# Reading an Antibody Interface with a Cupin Domain Protein

The starting design is an antibody Fv whose heavy chain (HC) and light chain (LC) both rest against the target, a cupin type-1 domain-containing protein from Pseudomonadota. All structures and binding effects here are computed predictions, not experimental measurements.

Target sequence: MILHSFNGSTSAPSGCKPEDNYWLLVGQSGTALEPTNERSRVLVKFDVSVVGLGLHCHNPVENTLLILEGDLRDVEWKQHS

Starting design: VH: QVQLQESGPGLVKPSETLSLTCTVSGFSIKHNELHWVRQAPGKGLEWLGVILIDGKTNYNTPFTSRLTISVDTSKNQFSLKLSSVTAADTAVYYCAREFMLYFDHWGQGTLVTVSS VL: EIVLTQSPDFQSVTPKEKVTITCRASQSVEKYLHWYQQKPDQSPKLLIKHATVLESGIPSRFSGSGSGTDFTLTINSLEAEDAATYYCQQTHSVPWTFGQGTKLEIK

Modelled complex:
Amino acid sequence: MILHSFNGSTSAPSGCKPEDNYWLLVGQSGTALEPTNERSRVLVKFDVSVVGLGLHCHNPVENTLLILEGDLRDVEWKQHS
Amino acid sequence: QVQLQESGPGLVKPSETLSLTCTVSGFSIKHNELHWVRQAPGKGLEWLGVILIDGKTNYNTPFTSRLTISVDTSKNQFSLKLSSVTAADTAVYYCAREFMLYFDHWGQGTLVTVSS
Amino acid sequence: EIVLTQSPDFQSVTPKEKVTITCRASQSVEKYLHWYQQKPDQSPKLLIKHATVLESGIPSRFSGSGSGTDFTLTINSLEAEDAATYYCQQTHSVPWTFGQGTKLEIK
């Protein structure tokens, strides 16, 4: 699947700090590891290194982020991570 | 430049509805998840609930029957309504912006007193 | 609901000393634990996000550690301006919860 926006936007807001610029992931591919949670988010493991882009990767599973479901295209999820 | 500002009546009578508005500037409300948190005088912080980017809400369990959080994207505002208030609802009410599961900006807070 | 228990509730501390505040979760919150500072009559301010990451603009004397259930906020060489109440917050599970707070007072 592909990240086509971040929080509904394709570009970083004005004044966005480099360490907060998750819009750098727009266009990148990844794998959904779990179904959509109670906050409309999907645990996504990205193919590119999130920390390699200067971003914080806050989940215990390496290189994953909780992504708004509406930001994803062609979503497939694995039944057990 | 990011700012959040709570507004509403500072005094509400028991059994009535507490109604607050958070006006935001420097960011678009439609691309952000927005929360309400309160703090009774001399007490700790209590999470009330959130409105998600897709419009769904999650409310803290004690408030599920009394709390409504809503947005008006045309005014860049979001609101809290808490029905059937008692003295226990006297608190400073904060709106807060979530980023990556933490609150990066808070409003300055507004005190609401529930008294007859 | 995940209960966060802070220790101590209150501490009076001399400037330049090291202060350690703990937060214990009733079940694992992984790294979804954040620390806020609140001075009298002010809004909370973010200090540490995701257990260990210092927020931009926060002095380096603040640091966070831990994961799972046991977390620590450390203030190396306390300054007078650090007199405040400190809260931990978990965002692992809804409802999101805060610790009861730790009030630091400067001697």

Numbering is sequential along each chain rather than by an antibody scheme. Binder residues are marked HC or LC, and unmarked residues belong to the target.

HC E33 forms salt bridges with R39 and R41. R39 also pairs with HC E98 and lies against HC L52, LC W96 and LC V94, which reaches E38 too. HC H31 and HC I53 meet the N7 loop, HC D54 hydrogen-bonds to S40, and HC F99 and HC M100 cover a helical patch around Y22. LC H50, LC Y32 and LC E30 contact the loop residues H58, N59 and P60, respectively.

Each design is compared with the baseline, meaning the best design so far.

## 1. HC position 33

Gain, loss or no change from HC E to Y at position 33?

A large predicted loss, so the baseline stays. The glutamate bridges R39 and R41, whereas the tyrosine design cannot be placed reliably on the target. A bulky neutral ring is probably a poor substitute for a negative charge beside these arginines.

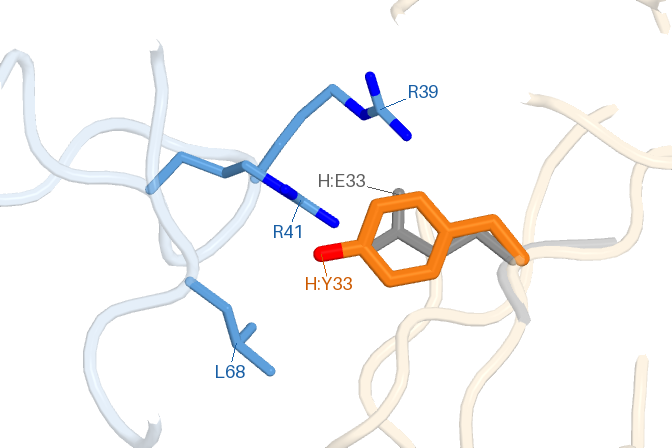
HC E to Y at position 33, overlaid on the baseline pose, with the old side chain gray, the new one orange and target R39, R41 and L68 blue. These views use one predicted model apiece and draw its polar contacts as dashes; the text follows the consensus of the predictions, so the two can differ.

## 2. HC position 31

Would you expect HC H to N at position 31 to destabilise the complex?

No, predicted stability stays about the same, and the mutation is not kept. Asparagine preserves the histidine's hydrogen bond to the N7 backbone but gives up its packing against G8 and S9. That packing appears to contribute little.

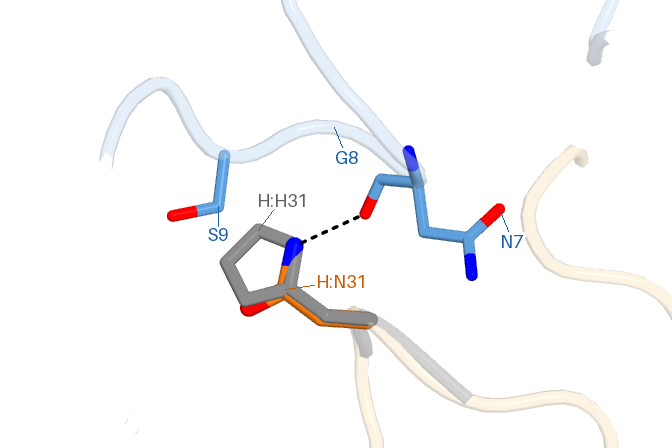
HC H to N at position 31, beside target N7, G8 and S9.

## 3. HC position 52 and LC position 32

Do HC L to W at position 52 and LC Y to H at position 32 improve, impair or maintain binding?

They are predicted to impair it severely, and both are dropped. Tryptophan lies against R39 as leucine does, but histidine loses the tyrosine's hydrogen bond to N59 and only grazes that loop. LC V94 leaves E38 and R39, while HC F99 gains F6. Crowding around R39 is plausible, though neither mutation can be blamed alone.

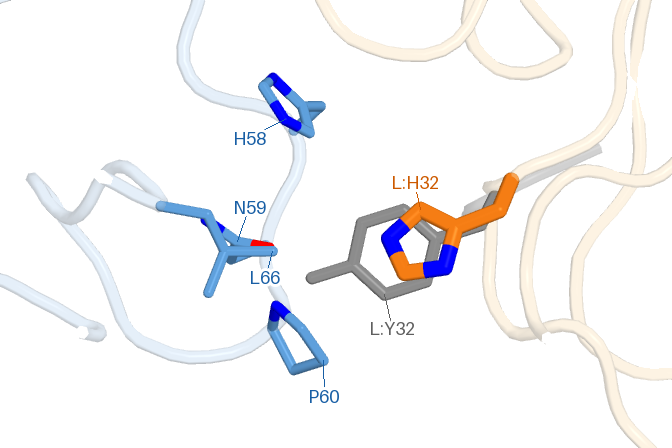
LC Y to H at position 32, beside target H58, N59, P60 and L66.

## 4. LC position 49

Is LC K to N at position 49 likely to make the binder stickier?

No, it is predicted to be far less sticky, so lysine stays. This framework residue trades a marginal contact with D20 for one with H58, and HC M100 gains F6. These contacts do not explain so large a loss, although longer-range attraction between lysine and D20 might matter.

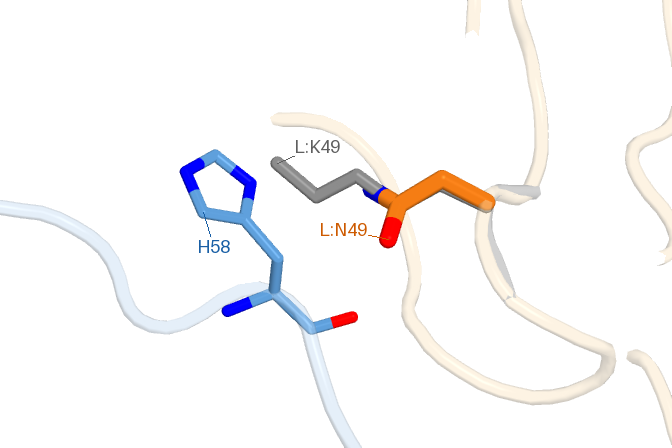
LC K to N at position 49 near target H58, with the old binder overlaid on the new pose.

## 5. HC positions 53 and 102

Gain, loss or no change from HC I to V at position 53 with HC Y to D at position 102?

A large computed loss, and neither is kept. Valine retains the isoleucine's contact with L68 but no longer reaches N7. The tyrosine skims D20, whereas aspartate has no lasting partner. Lost packing or repulsion from D20 could each contribute.

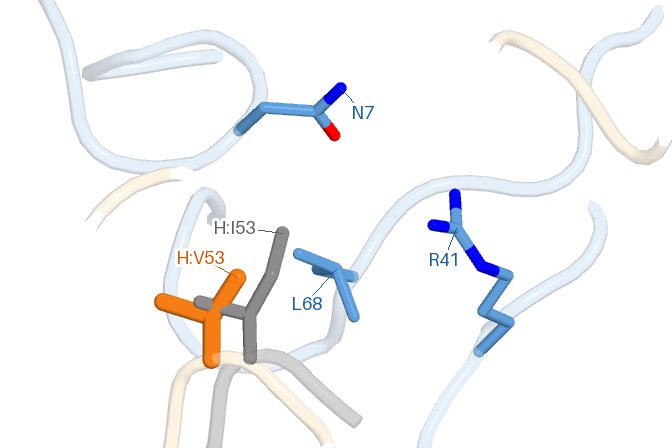
HC I to V at position 53, beside target N7, R41 and L68.

## 6. HC positions 33 and 53

Would you expect HC E to K at position 33 with HC I to T at position 53 to destabilise the complex?

Yes, it is predicted to be greatly destabilised, and the baseline stands. The original residues bridge R39 and R41 and nestle against N7 and L68, but the new design yields no trustworthy pose. Lysine probably repels the arginines, while threonine's share is unknown.

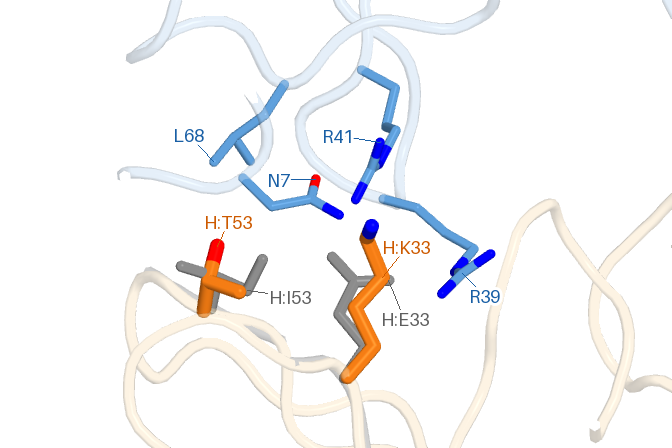
HC E to K at position 33 and I to T at position 53, overlaid on the baseline pose near target N7, R39, R41 and L68.

## 7. HC position 33

Can you estimate whether HC E to F at position 33 improves, impairs or maintains binding?

It sharply impairs predicted binding and is discarded. Phenylalanine cannot form the glutamate's salt bridges, and the binder's placement is again uncertain. Taken with tyrosine and lysine, this suggests that R39 and R41 need an acidic partner here.

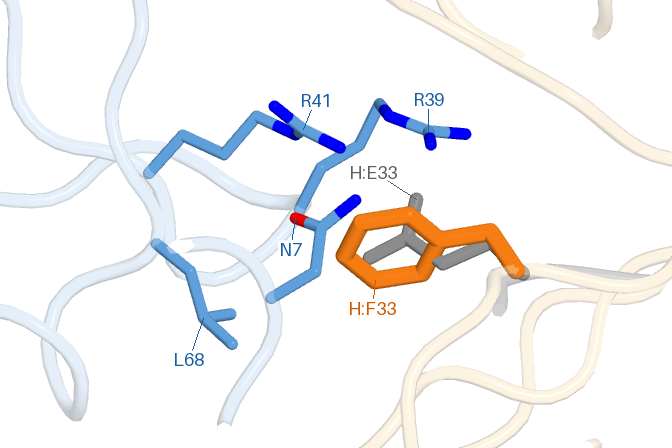
HC E to F at position 33, with target N7, R39, R41 and L68.

## 8. LC positions 31 and 53

Are LC K to H at position 31 and LC V to Q at position 53 likely to make the binder stickier?

Yes, it is predicted to be stickier, and this design becomes the baseline. LC position 31 only brushes H58 with either residue. Where valine scarcely reaches H56, the longer, polar glutamine rests against it and hydrogen-bonds to H58. That is the likelier source of the gain, though it is not tested alone.

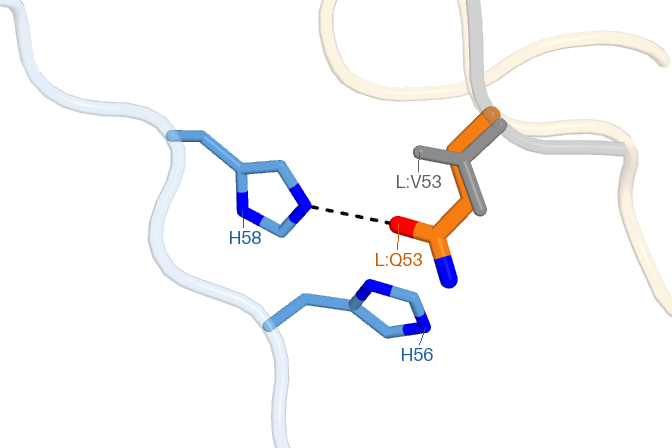
LC V to Q at position 53, beside target H56 and H58.

## 9. LC positions 32 and 94

Gain, loss or no change from LC Y to P at position 32 with LC V to W at position 94?

Essentially no predicted change, so neither is adopted. Proline abandons the tyrosine's bond to N59, while tryptophan covers E38 and R39 as valine does. LC E30 loses P60 and LC W96 loses R39, but HC K56 gains a hydrogen bond to S40. The changes may offset each other, or each may matter little.

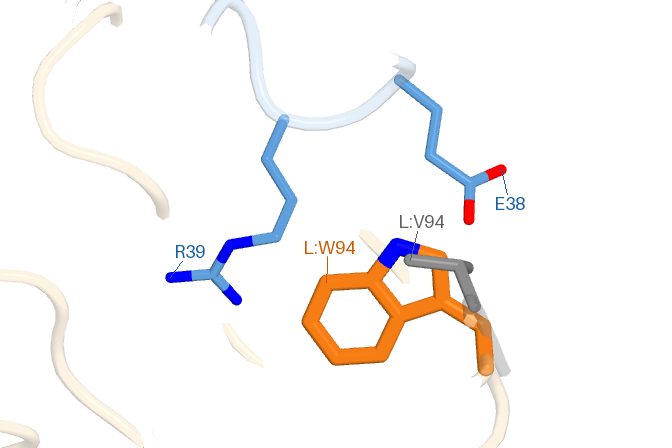
LC V to W at position 94, beside target E38 and R39.

## 10. LC positions 32 and 96

Would you expect LC Y to W at position 32 with LC W to M at position 96 to destabilise the complex?

Yes, the modelled complex is less stable, and the baseline is unchanged. LC position 32 exchanges its N59 hydrogen bond for packing against H58 and L66. Methionine hardly reaches R39, which the original tryptophan lies against. An aromatic face suits arginine's flat charged group, so losing it may contribute.

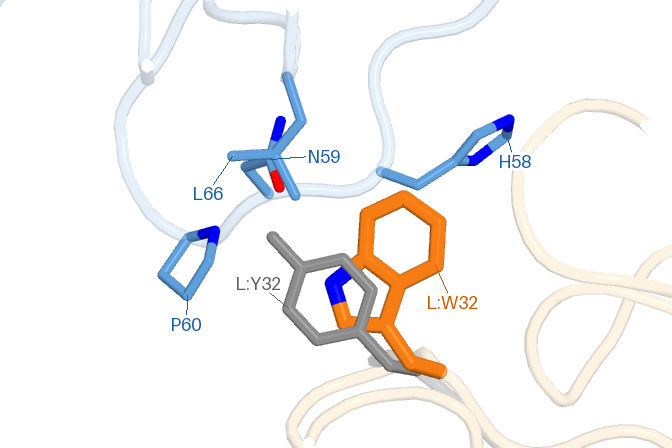
LC Y to W at position 32, beside target H58, N59, P60 and L66.

## 11. HC position 58 and LC position 53

Do HC N to D at position 58 and LC Q to D at position 53 improve, impair or maintain binding?

They are expected to impair it, and both are set aside. HC position 58 loses its faint contact with E38 and R39. LC D53 merely skims H56 and H58, giving up the glutamine's packing and hydrogen bond, although LC H50 now bonds to H58. Aspartate may be too short there, or unsuitably charged.

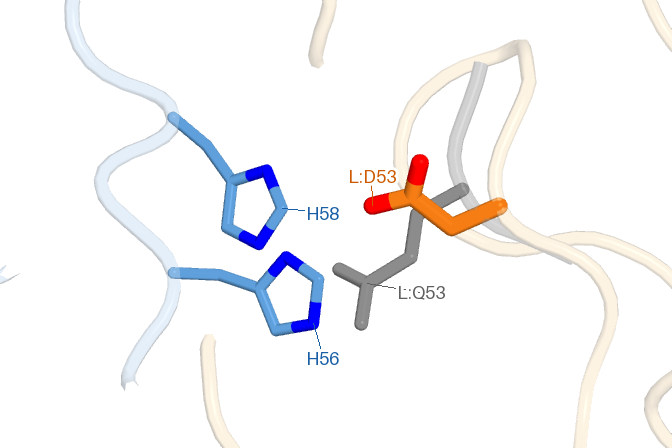
LC Q to D at position 53, beside target H56 and H58.

## 12. LC positions 49 and 56

Are LC K to T at position 49 and LC S to E at position 56 likely to make the binder stickier?

No, the prediction is much less sticky, and neither is retained. Threonine swaps the lysine's slight D20 contact for a hydrogen bond to the H58 backbone, and glutamate loses the serine's contact with K17.

The binder also shifts. HC M100 gains L65 and L66 and HC L101 gains R39, but HC L52, HC I53 and HC D54 lose R39, L68 and S40, respectively. Since replacing the lysine alone is costly in design 4, its removal is a reasonable suspect.

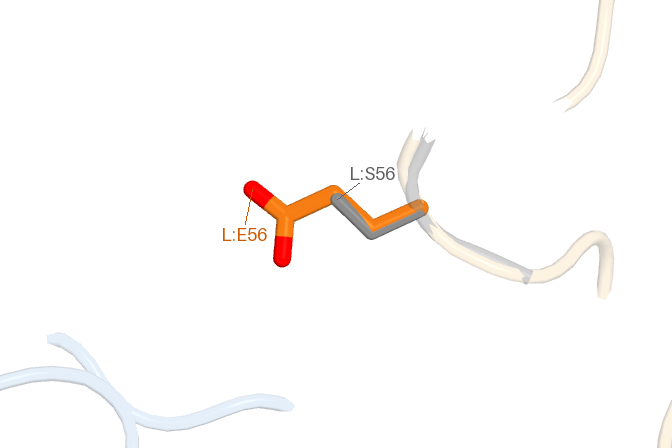
LC S to E at position 56, with no target residue near enough to be drawn.

## 13. HC position 33

Gain, loss or no change from HC E to D at position 33?

A predicted gain, and this design becomes the baseline. Aspartate keeps the salt bridges to R39 and R41, while HC F99 gains packing against F6 and W23. The shorter acid may let the binder settle more snugly while preserving the charge that tyrosine, lysine and phenylalanine lack.

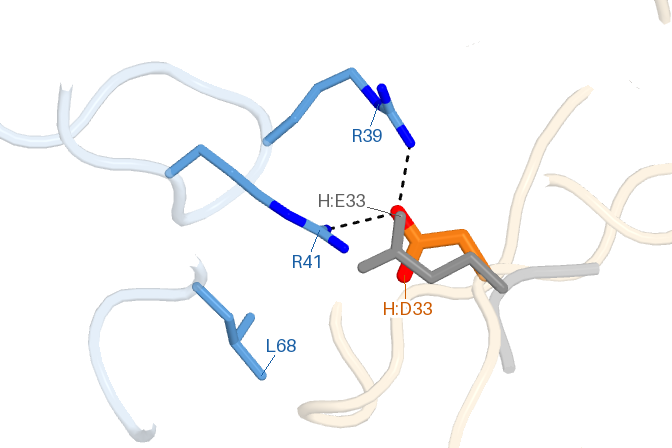
HC E to D at position 33, beside target R39, R41 and L68.

## 14. HC position 101 and LC position 53

Would you expect HC L to Y at position 101 with LC Q to R at position 53 to destabilise the complex?

No, it is predicted to be stabilised, and both mutations join the baseline. Tyrosine presses against R39 and L66, which leucine only grazes. Arginine gives up a hydrogen bond that glutamine makes to H56 in the preceding baseline, but lies against H56 and H58, keeps the H58 bond and adds a salt bridge to D20. LC Y32 also picks up packing against N59. Fuller packing and charge pairing may both help.

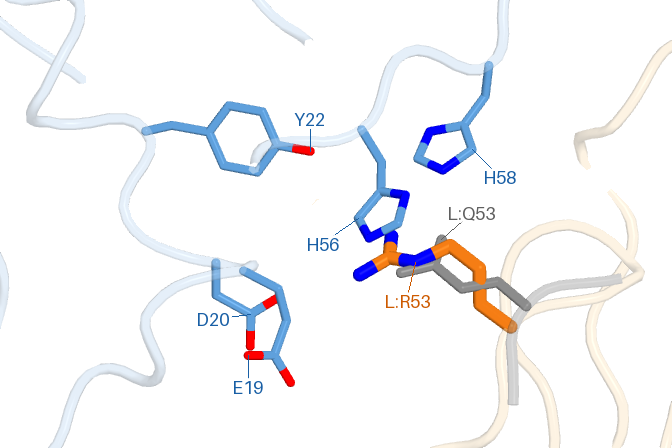
LC Q to R at position 53, among target E19, D20, Y22, H56 and H58.

## 15. LC positions 32 and 50

Can you estimate whether LC Y to Q at position 32 with LC H to Y at position 50 improves, impairs or maintains binding?

The pair roughly maintains predicted binding and is not carried forward. Glutamine loses the N59 contacts and keeps only a trace of the packing against L66. The new tyrosine rests on H58 as histidine does. As in design 9, the N59 hydrogen bond looks dispensable.

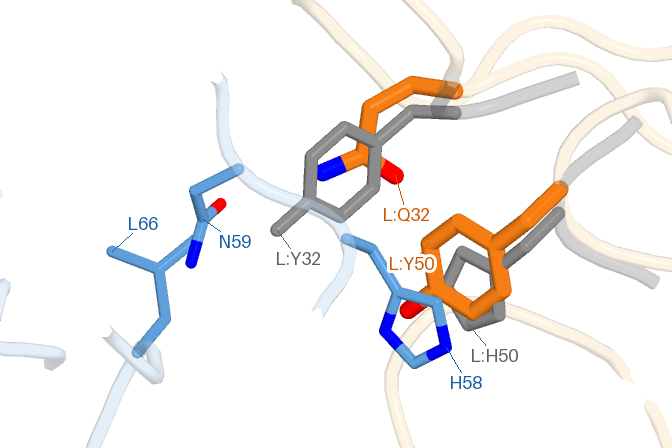
LC Y to Q at position 32 and H to Y at position 50, beside target H58, N59 and L66.

## 16. HC position 101 and LC position 50

Are HC Y to F at position 101 and LC H to N at position 50 likely to make the binder stickier?

No, computed binding is about the same, and the baseline holds. Phenylalanine keeps L66 but meets R41 instead of R39. Asparagine stays against H58 and adds a hydrogen bond to it. HC N58 and LC H31 gain bonds to the backbones of E38 and H58, respectively. Such bonds may earn little because they replace bonds to water.

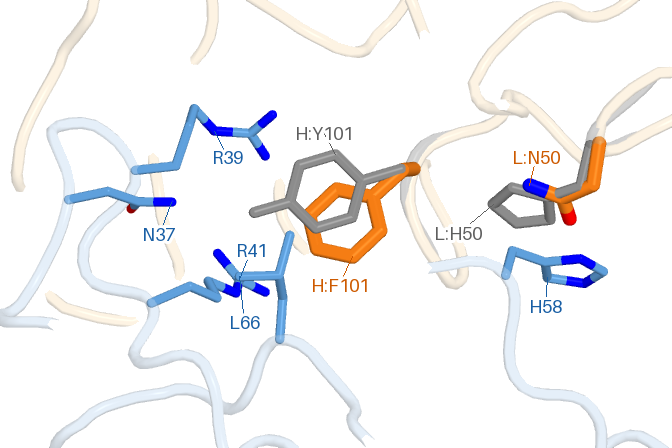
HC Y to F at position 101 and LC H to N at position 50, with target N37, R39, R41, H58 and L66.

## 17. HC position 52

Gain, loss or no change from HC L to I at position 52?

No appreciable change is predicted, so leucine stays. Both isomers lie against R39, and a new hydrogen bond from HC Y101 to N37 brings no evident benefit. Either medium-sized hydrophobic side chain seems to fit.

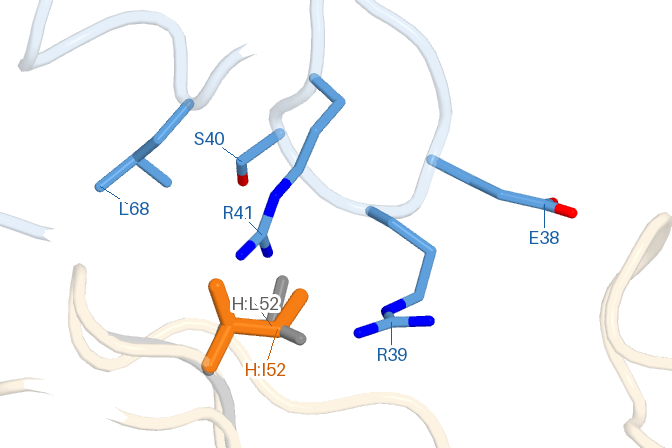
HC L to I at position 52, beside target E38, R39, S40, R41 and L68.

## The best design and what the target favors

Design 14 is the best overall, with predicted binding far better than the start and a confidently modelled interface. It carries HC E to D at position 33, HC L to Y at position 101, LC K to H at position 31 and LC V to R at position 53.

Final design: VH: QVQLQESGPGLVKPSETLSLTCTVSGFSIKHNDLHWVRQAPGKGLEWLGVILIDGKTNYNTPFTSRLTISVDTSKNQFSLKLSSVTAADTAVYYCAREFMYYFDHWGQGTLVTVSS VL: EIVLTQSPDFQSVTPKEKVTITCRASQSVEHYLHWYQQKPDQSPKLLIKHATRLESGIPSRFSGSGSGTDFTLTINSLEAEDAATYYCQQTHSVPWTFGQGTKLEIK

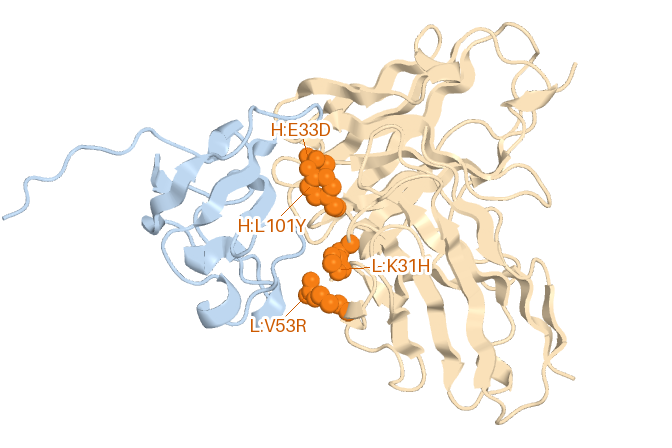
The final complex, with the target pale blue, the binder pale orange and side chains that differ from the start as orange spheres.

Above all, the predictions favor an acid at HC position 33, preferably aspartate, facing R39 and R41. Around R39, the best design keeps acidic HC E98, a medium-sized hydrophobic residue at HC position 52, and aromatic rings at HC position 101 and LC position 96. HC I53 packs against N7 and L68, while HC F99 and HC M100 cover the aromatic patch of F6, Y22 and W23.

Toward D20, H56 and H58, the predictions favor keeping LC K49 and placing a long hydrogen-bond donor, especially arginine, at LC position 53, though the latter evidence comes from paired mutations. HC position 31 and LC positions 32, 50 and 94 appear to allow some variety.

The predictions argue against aromatic or positive residues at HC position 33 and against replacing LC K49. Less certainly, they discourage tryptophan at HC position 52, smaller residues at HC position 53 or LC position 96, and aspartate at HC position 102 or LC position 53.